A helical minibinder against very-short-patch-repair endonuclease

The target is a bacterial very-short-patch-repair endonuclease, with the sequence: MPEYKELLSRARKLRHDMTKEERHLWYDFLRGYSPRFSRQKLVAPYILDFYCCAAGLAVELDGGQHYEDAGKAYDERRTAYLQQQGIQVLRFSNLDIIRNFDGVCRQLDIEVKKRLAEKSRQP

The starting design is a 69-residue minibinder: SNRELEELLIEIMSKMSEEELRALIREGAAEGEGFVFPKDQSEEEVERDVEKLVRMLADDIKAAREAAQ

Computed backbone of the complex, before any changes:
Amino acid sequence: MPEYKELLSRARKLRHDMTKEERHLWYDFLRGYSPRFSRQKLVAPYILDFYCCAAGLAVELDGGQHYEDAGKAYDERRTAYLQQQGIQVLRFSNLDIIRNFDGVCRQLDIEVKKRLAEKSRQP
Amino acid sequence: SNRELEELLIEIMSKMSEEELRALIREGAAEGEGFVFPKDQSEEEVERDVEKLVRMLADDIKAAREAAQ
């Protein structure tokens, strides 16, 4: 059995193991949003919390973790690769979800619409 | 966390041949789970994407080995 299929199984399990803030954002906003978002999208080797294909936009919730320099370098390579694939990454903290959910949803809608307009104007 | 799975993916993919990576890129594009790539993407564009992926995997593996020293 290819190890790739084992990783697909693990990714499917992550869809069922969302944090409270991820569940809030998904069930209370993104699940019904148009254009469609998907959860735990594999853009190998990276796994995106939420992804809108039409907008080329990934949305990720950050727990406010303190990263060492190695973690920053990892995140920089990750973001650069996703940008090469036409994917912009938008990050919110868990506190943003807790303290200002309506503001998060409004900013998300603005960024999606901006990306859709940008992609329709590009040759 | 996704970081742990991503690191495992990087390790596994670093062992794959270019042909396997090319197939992975095309399969991901065709899955219909949110990837939309131009369907007329040339083989040269695919080859460049494979090369970029291989370089990125090599950088990630090098960084992981240096951390383990």
């Amino acid at each position: 059995m290819p190890e790739y299929k084992e990783l697909l199984s693990r990714a499917r399990k992550l869809r069922h193991d969302m944090t409270k803030e991820e569940r809030h954002l998904w069930y209370d906003f993104l699940r019904g949003y148009s254009p469609r978002f998907s959860r735990q999208k594999l853009v190998a080797p990276y796994i995106l919390d939420f992804y809108c294909c039409a907008a080329g936009l990934a949305v990720e919730l950050d727990g406010g973790q303190h990263y060492e320099d190695a973690g920053k370098a990892y995140d920089e390579r990750r973001t650069a690769y996703l940008q090469q694939q036409g994917i912009q990454v938008l990050r919110f903290s868990n506190l943003d979800i807790i303290r200002n959910f309506d503001g998060v949803c409004r900013q998300l809608d603005i960024e999606v619409k901006k990306r859709l307009a940008e992609k329709s104007r590009q040759p | 966390s996704n970081r742990e799975l991503e690191e495992l993916l990087i390790e596994i993919m670093s062992k794959m041949s270019e042909e396997e990576l090319r197939a992975l890129i095309r399969e991901g594009a065709a899955e219909g789970e949110g990837f939309v790539f131009p369907k007329d993407q040339s083989e040269e564009e695919v080859e460049r994407d494979v090369e970029k992926l291989v370089r990125m995997l090599a950088d990630d593996i090098k960084a992981a080995r240096e951390a383990a020293q």

The site centers on the target's Ala44, Pro45, Tyr46 and Ile47, flanked by one helix bearing Tyr4 and Leu7 and another bearing Tyr74, Arg78 and Tyr81. The binder meets it mainly with its first and third helices. All structures and outcomes here are computed, and none has been tested in the laboratory.

Each variant is compared with the baseline, the best design so far. Substituted residues always belong to the binder, and the partners they touch belong to the target.

The first variant changes glutamate 33 to tryptophan, replacing a loop residue that forms a salt bridge with Arg15. Predicted affinity is essentially unchanged, and the starting design stays. The indole rests on the target's Leu8 and the loop adds backbone hydrogen bonds to Ala44 and Gln85, which may offset the lost ion pair.

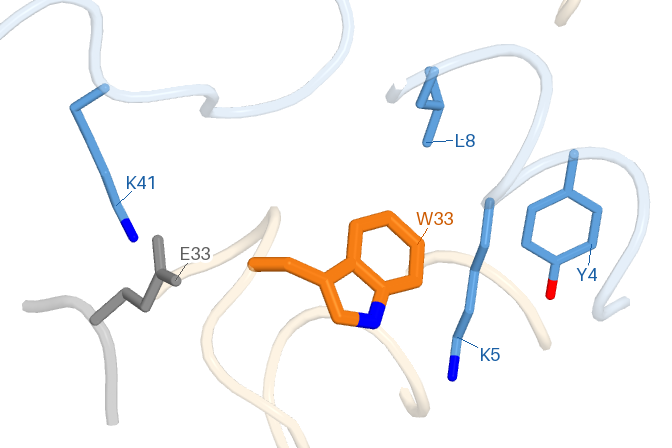
Glutamate 33 to tryptophan, with the old side chain in gray, the new one in orange, and target Tyr4, Lys5, Leu8 and Lys41 in blue. Here and below, any dashes link polar atoms that lie close in one sampled model; the description keeps to bonds found in a majority of the models.

The next combines glutamate 6 to isoleucine with leucine 24 to methionine. Glu6, in the first helix, lies against Tyr46 and Ile47, hydrogen-bonds to Tyr74 and the Ile47 backbone, and pairs with Arg78; Leu24, in the second, touches Tyr4. The result is a large predicted loss. The binder cannot be placed reliably, and the effects of the two substitutions cannot be separated.

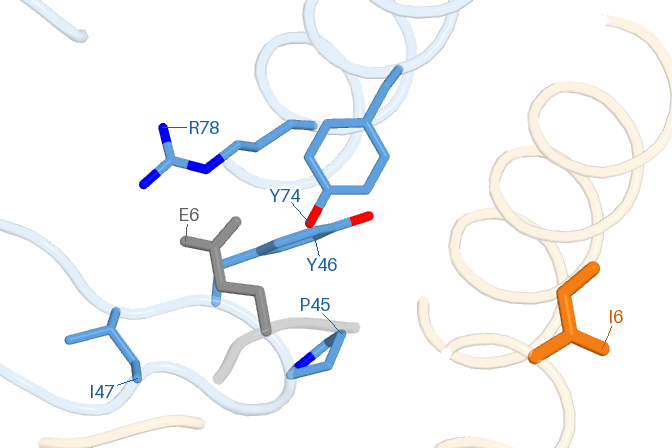
Glutamate 6 to isoleucine, overlaid on the baseline pose beside target Tyr46, Ile47, Tyr74 and Arg78.

Changing glutamate 6 to leucine alters the same polar network alone. This variant is predicted to bind far more weakly, again with no dependable binding geometry. A hydrocarbon side chain can neither accept hydrogen bonds nor balance Arg78, which probably explains the loss.

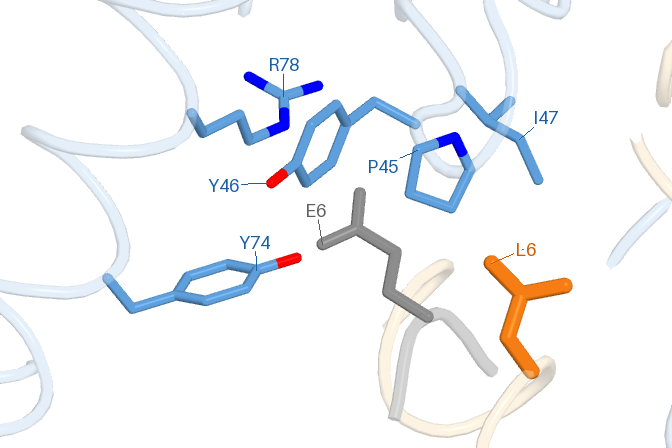
Glutamate 6 to leucine, with target Tyr46, Ile47, Tyr74 and Arg78.

Farther along the first helix, methionine 13 to lysine replaces a residue lying on Ala44 and Pro45. Predicted affinity decreases sharply. The modelled complex is too uncertain to read, but burying a charge against this nonpolar patch is likely to be costly.

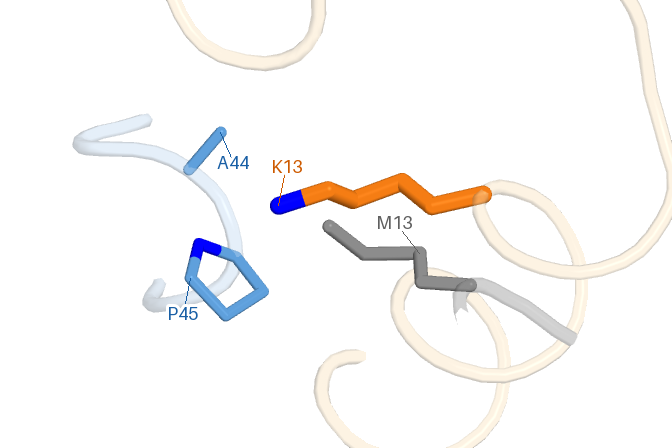
Methionine 13 to lysine, with target Ala44 and Pro45.

Leucine 9 to methionine comes together with methionine 56 to leucine. Leu9 sits among Leu7, Pro45 and Ile47, while Met56, in the third helix, touches Tyr81. The pair gives a predicted gain and becomes the baseline. Met9 contacts Tyr4, Leu7 and Pro45, Leu56 meets Gln84, and binder Gly34 gains a backbone hydrogen bond to Ala44. A better nonpolar fit is plausible, though neither substitution can be credited alone.

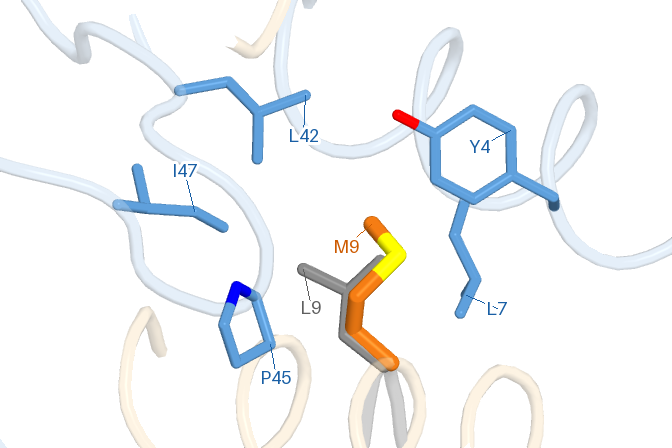
Leucine 9 to methionine, with target Tyr4, Leu7, Pro45 and Ile47.

Another variant joins leucine 5 to phenylalanine with alanine 64 to isoleucine. Leu5 nestles against Arg10, Leu14 and Ile47, whereas Ala64 only grazes Arg77. The combination is expected to reduce affinity. Phe5 keeps Ile47 but trades its other partners for Ala11, and Ile64 remains peripheral. Binder Glu6 also loses its packing on Ile47, so the added bulk may shift the first helix.

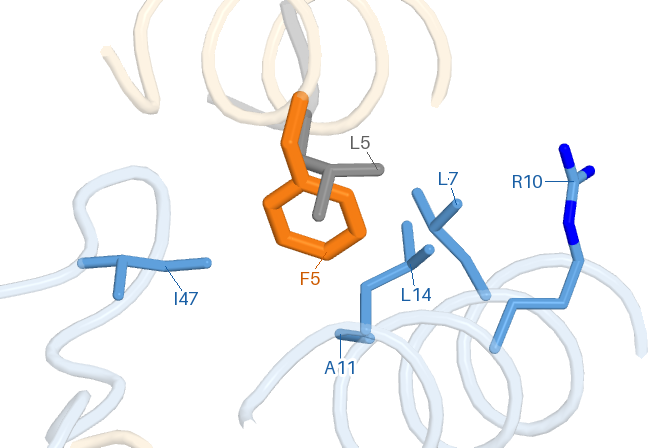
Leucine 5 to phenylalanine, with target Arg10, Ala11, Leu14 and Ile47.

In the second helix, glutamate 27 to glutamine neutralizes a residue that forms a salt bridge with Lys5 in the baseline. The substitution is computed to be unfavorable. Gln27 finds no lasting partner, suggesting that the charge helps, although contacts also shift elsewhere.

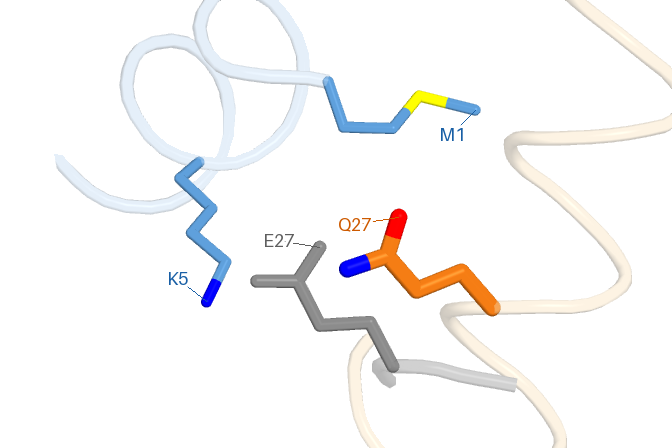
Glutamate 27 to glutamine, with target Met1 and Lys5.

Aspartate 60 to lysine reverses a charge in the third helix, where Asp60 hydrogen-bonds to Tyr46 and lies against both it and Tyr81. A large predicted loss follows. Lys60 merely brushes Tyr81 and Gln84. The missing hydrogen bond and packing probably matter, and nearby target Arg77 may repel the new charge.

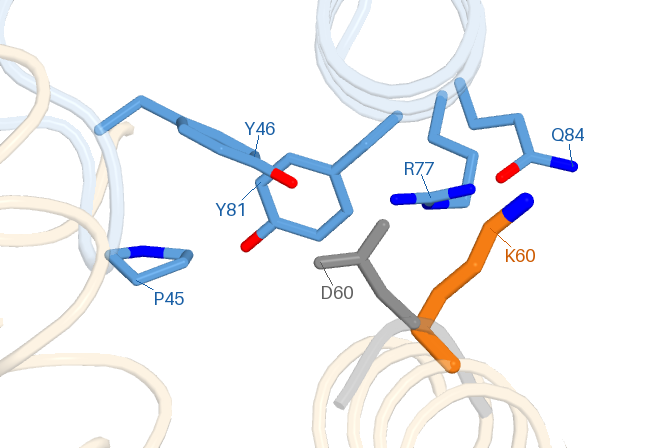
Aspartate 60 to lysine, with target Tyr46, Arg77, Tyr81 and Gln84.

Leucine 8 to phenylalanine and leucine 53 to alanine alter residues touching Leu7 and Gln85, respectively. Predicted affinity stays about level, and the baseline is retained. Phe8 turns to Arg10, and Ala53 scarcely reaches Gln85. Binder Glu33 pairs with Arg15 while binder Glu27 releases Lys5, so gains and losses may cancel.

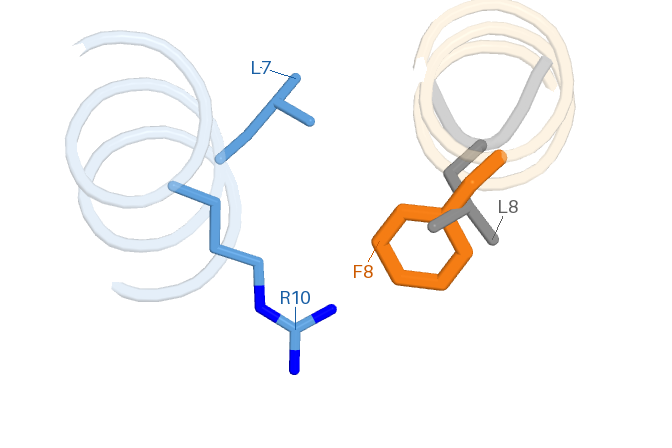
Leucine 8 to phenylalanine, with target Leu7 and Arg10.

Methionine 13 to leucine revisits the residue over Ala44 and Pro45. This variant is predicted to bind more tightly and is carried forward. Leu13 spans Tyr4 and Pro45. Taken with the lysine result, this suggests a preference for a nonpolar side chain, with branched leucine fitting well against the two rings.

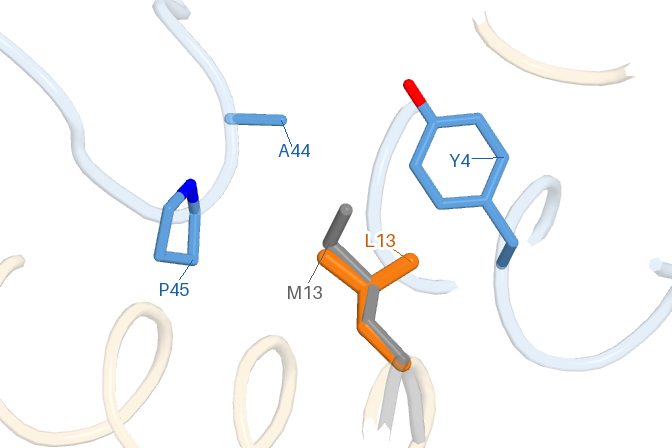
Methionine 13 to leucine, with target Tyr4, Ala44 and Pro45.

Aspartate 60 to histidine again replaces the binder's partner for Tyr46 and Tyr81. Predicted affinity increases, making this the baseline. His60 preserves the hydrogen bond to Tyr46 and packs against Tyr46, Arg77 and Tyr81, while binder Ile61 reaches Pro45. A negative charge thus appears unnecessary here: the imidazole offers hydrogen bonding together with a flat surface that lysine lacks.

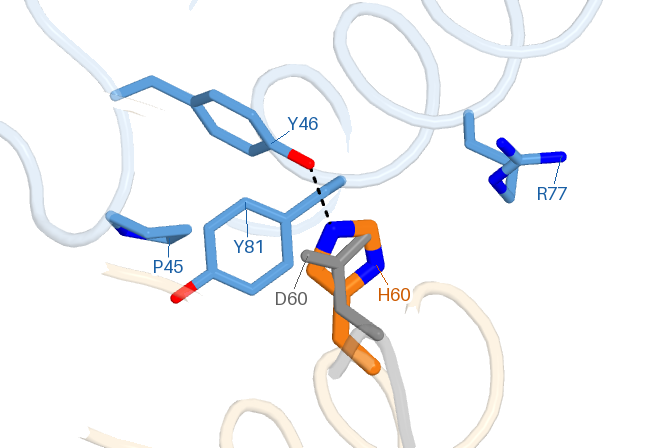
Aspartate 60 to histidine, with target Pro45, Tyr46, Arg77 and Tyr81.

In the loop, valine 36 to phenylalanine enlarges a residue in only glancing contact with Lys41, Val43, Tyr51 and Ile87. The variant is predicted to bind more weakly. Phe36 settles instead on Tyr4 and Ala44, the backbone hydrogen bond to Ala44 passes from binder Gly34 to Phe35, and binder Leu56 leaves Gln84 and Gln85. The ring seems to pull the loop out of register.

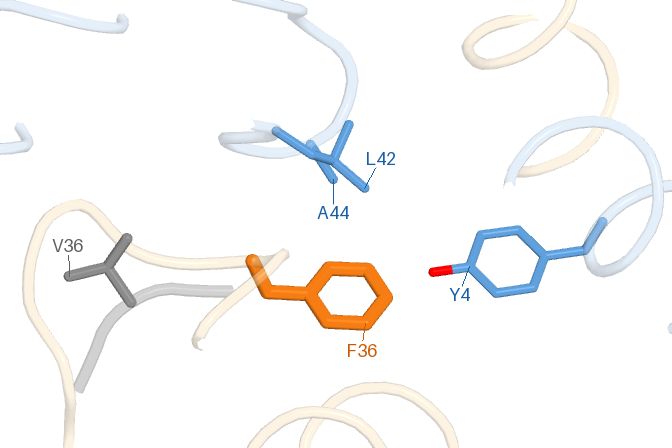
Valine 36 to phenylalanine, with the baseline overlaid on the new pose beside target Tyr4, Leu42 and Ala44.

Arginine 3 to proline is paired with leucine 56 to tryptophan. Arg3 lies on Tyr74, and Leu56 now touches Tyr81, Gln84 and Gln85. Together they are computed to be strongly unfavorable. Pro3 hardly meets Tyr74, Trp56 lies against Arg77 and Tyr81, and binder His60 loses its hold on Tyr46. Binder Asn2 also loses its hydrogen bond to Asp49. Crowding by tryptophan, a backbone change from proline, or both could be responsible.

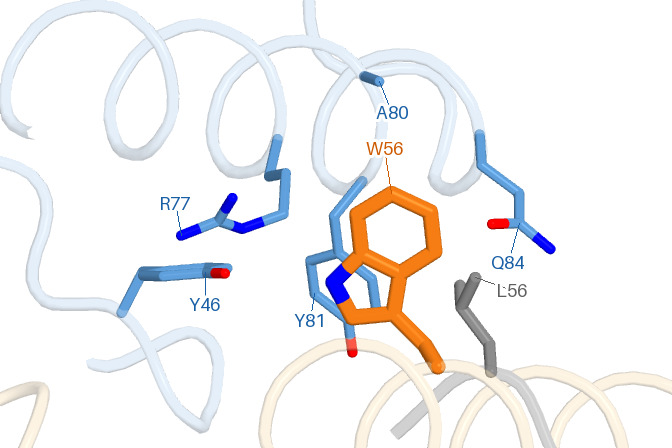
Leucine 56 to tryptophan, with the baseline overlaid on the new pose beside target Tyr46, Arg77, Tyr81 and Gln84.

Leucine 5 to valine and glutamate 6 to lysine change neighbors, the first touching Arg10, Leu14 and Ile47, the second bonded to Ile47, Tyr74 and Arg78. Predicted affinity falls steeply, and no trustworthy pose emerges. A positive charge facing Arg78 is a likely cause, consistent with the other replacements of Glu6, but the shorter valine may contribute.

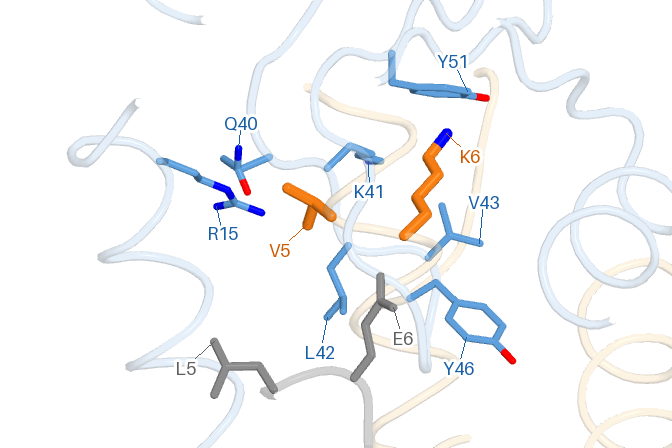
Glutamate 6 to lysine and leucine 5 to valine, overlaid on the baseline pose, with target Arg15, Gln40, Leu42, Tyr46 and Tyr51.

Glycine 34 to phenylalanine accompanies leucine 56 to tyrosine. Gly34 makes the backbone hydrogen bond to Ala44, and Leu56 rests on Tyr81, Gln84 and Gln85. The pair is expected to reduce affinity greatly. Phe34 keeps that bond and adds packing on target Leu8 and Leu42, while Tyr56 gives up only Gln85. These contacts do not explain so large a loss.

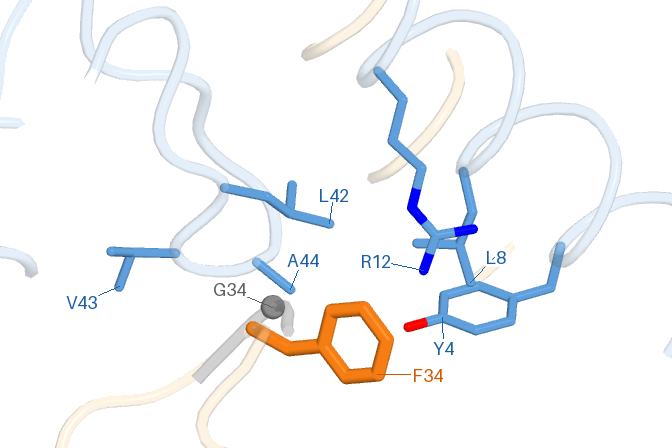
Glycine 34 to phenylalanine, with target Leu8, Arg12, Leu42 and Ala44.

Isoleucine 12 to glycine is combined with valine 36 to proline. Ile12 covers Glu3, Tyr4 and Leu7, whereas Val36 skims the surface around Val43 and Ile87. The outcome is a predicted loss. Pro36 gains packing on Gln85 and Ile87, but Gly12 has no persistent contact and binder Asn2 loses its hydrogen bond to the Ile47 backbone. Glycine may cost both packing and helix stability, although proline's share is unknown.

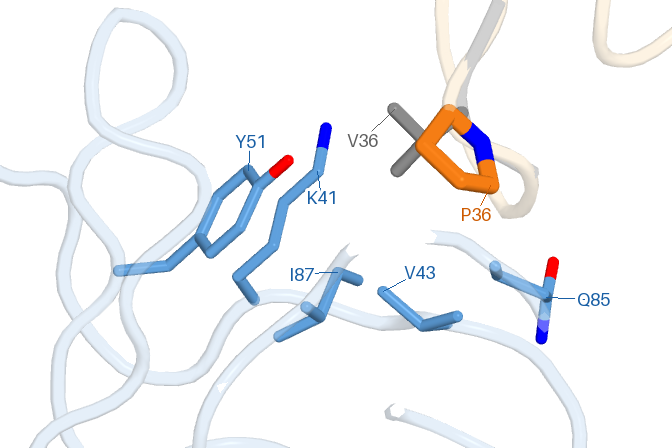
Valine 36 to proline, with target Val43, Tyr51, Gln85 and Ile87.

The best design carries leucine 9 to methionine, methionine 13 to leucine, methionine 56 to leucine and aspartate 60 to histidine. Its interface is modelled with confidence, and it is predicted to bind far more tightly than the starting design. Its sequence is: SNRELEELMIEILSKMSEEELRALIREGAAEGEGFVFPKDQSEEEVERDVEKLVRLLADHIKAAREAAQ

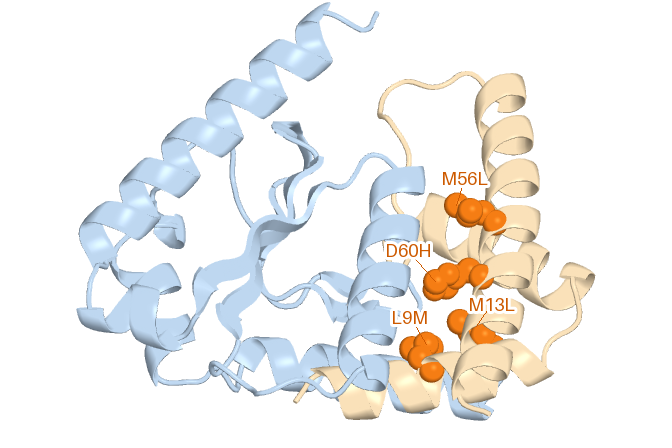
The final complex, with the target in pale blue, the binder in pale orange, and side chains that differ from the start as orange spheres.

Against this target, the predictions favor a first helix that combines a polar anchor with a nonpolar face. Glutamate at binder position 6 engages target Tyr74, Arg78 and the Ile47 backbone, while binder Leu5, Met9, Ile12 and Leu13 cover target Tyr4, Leu7, Pro45 and Ile47. On the third helix, they favor histidine at 60, hydrogen-bonded to Tyr46, alongside a moderately sized nonpolar residue such as leucine at 56. Glutamate is preferred to glutamine at 27, and binder positions 8, 33 and 53 appear tolerant of the changes tried.

The predictions disfavor replacing Glu6, placing lysine at 13 or 60, and putting phenylalanine at 36. Aromatic residues at 5, 34 or 56, proline at 3 and glycine at 12 also warrant caution, though that evidence comes only from paired substitutions.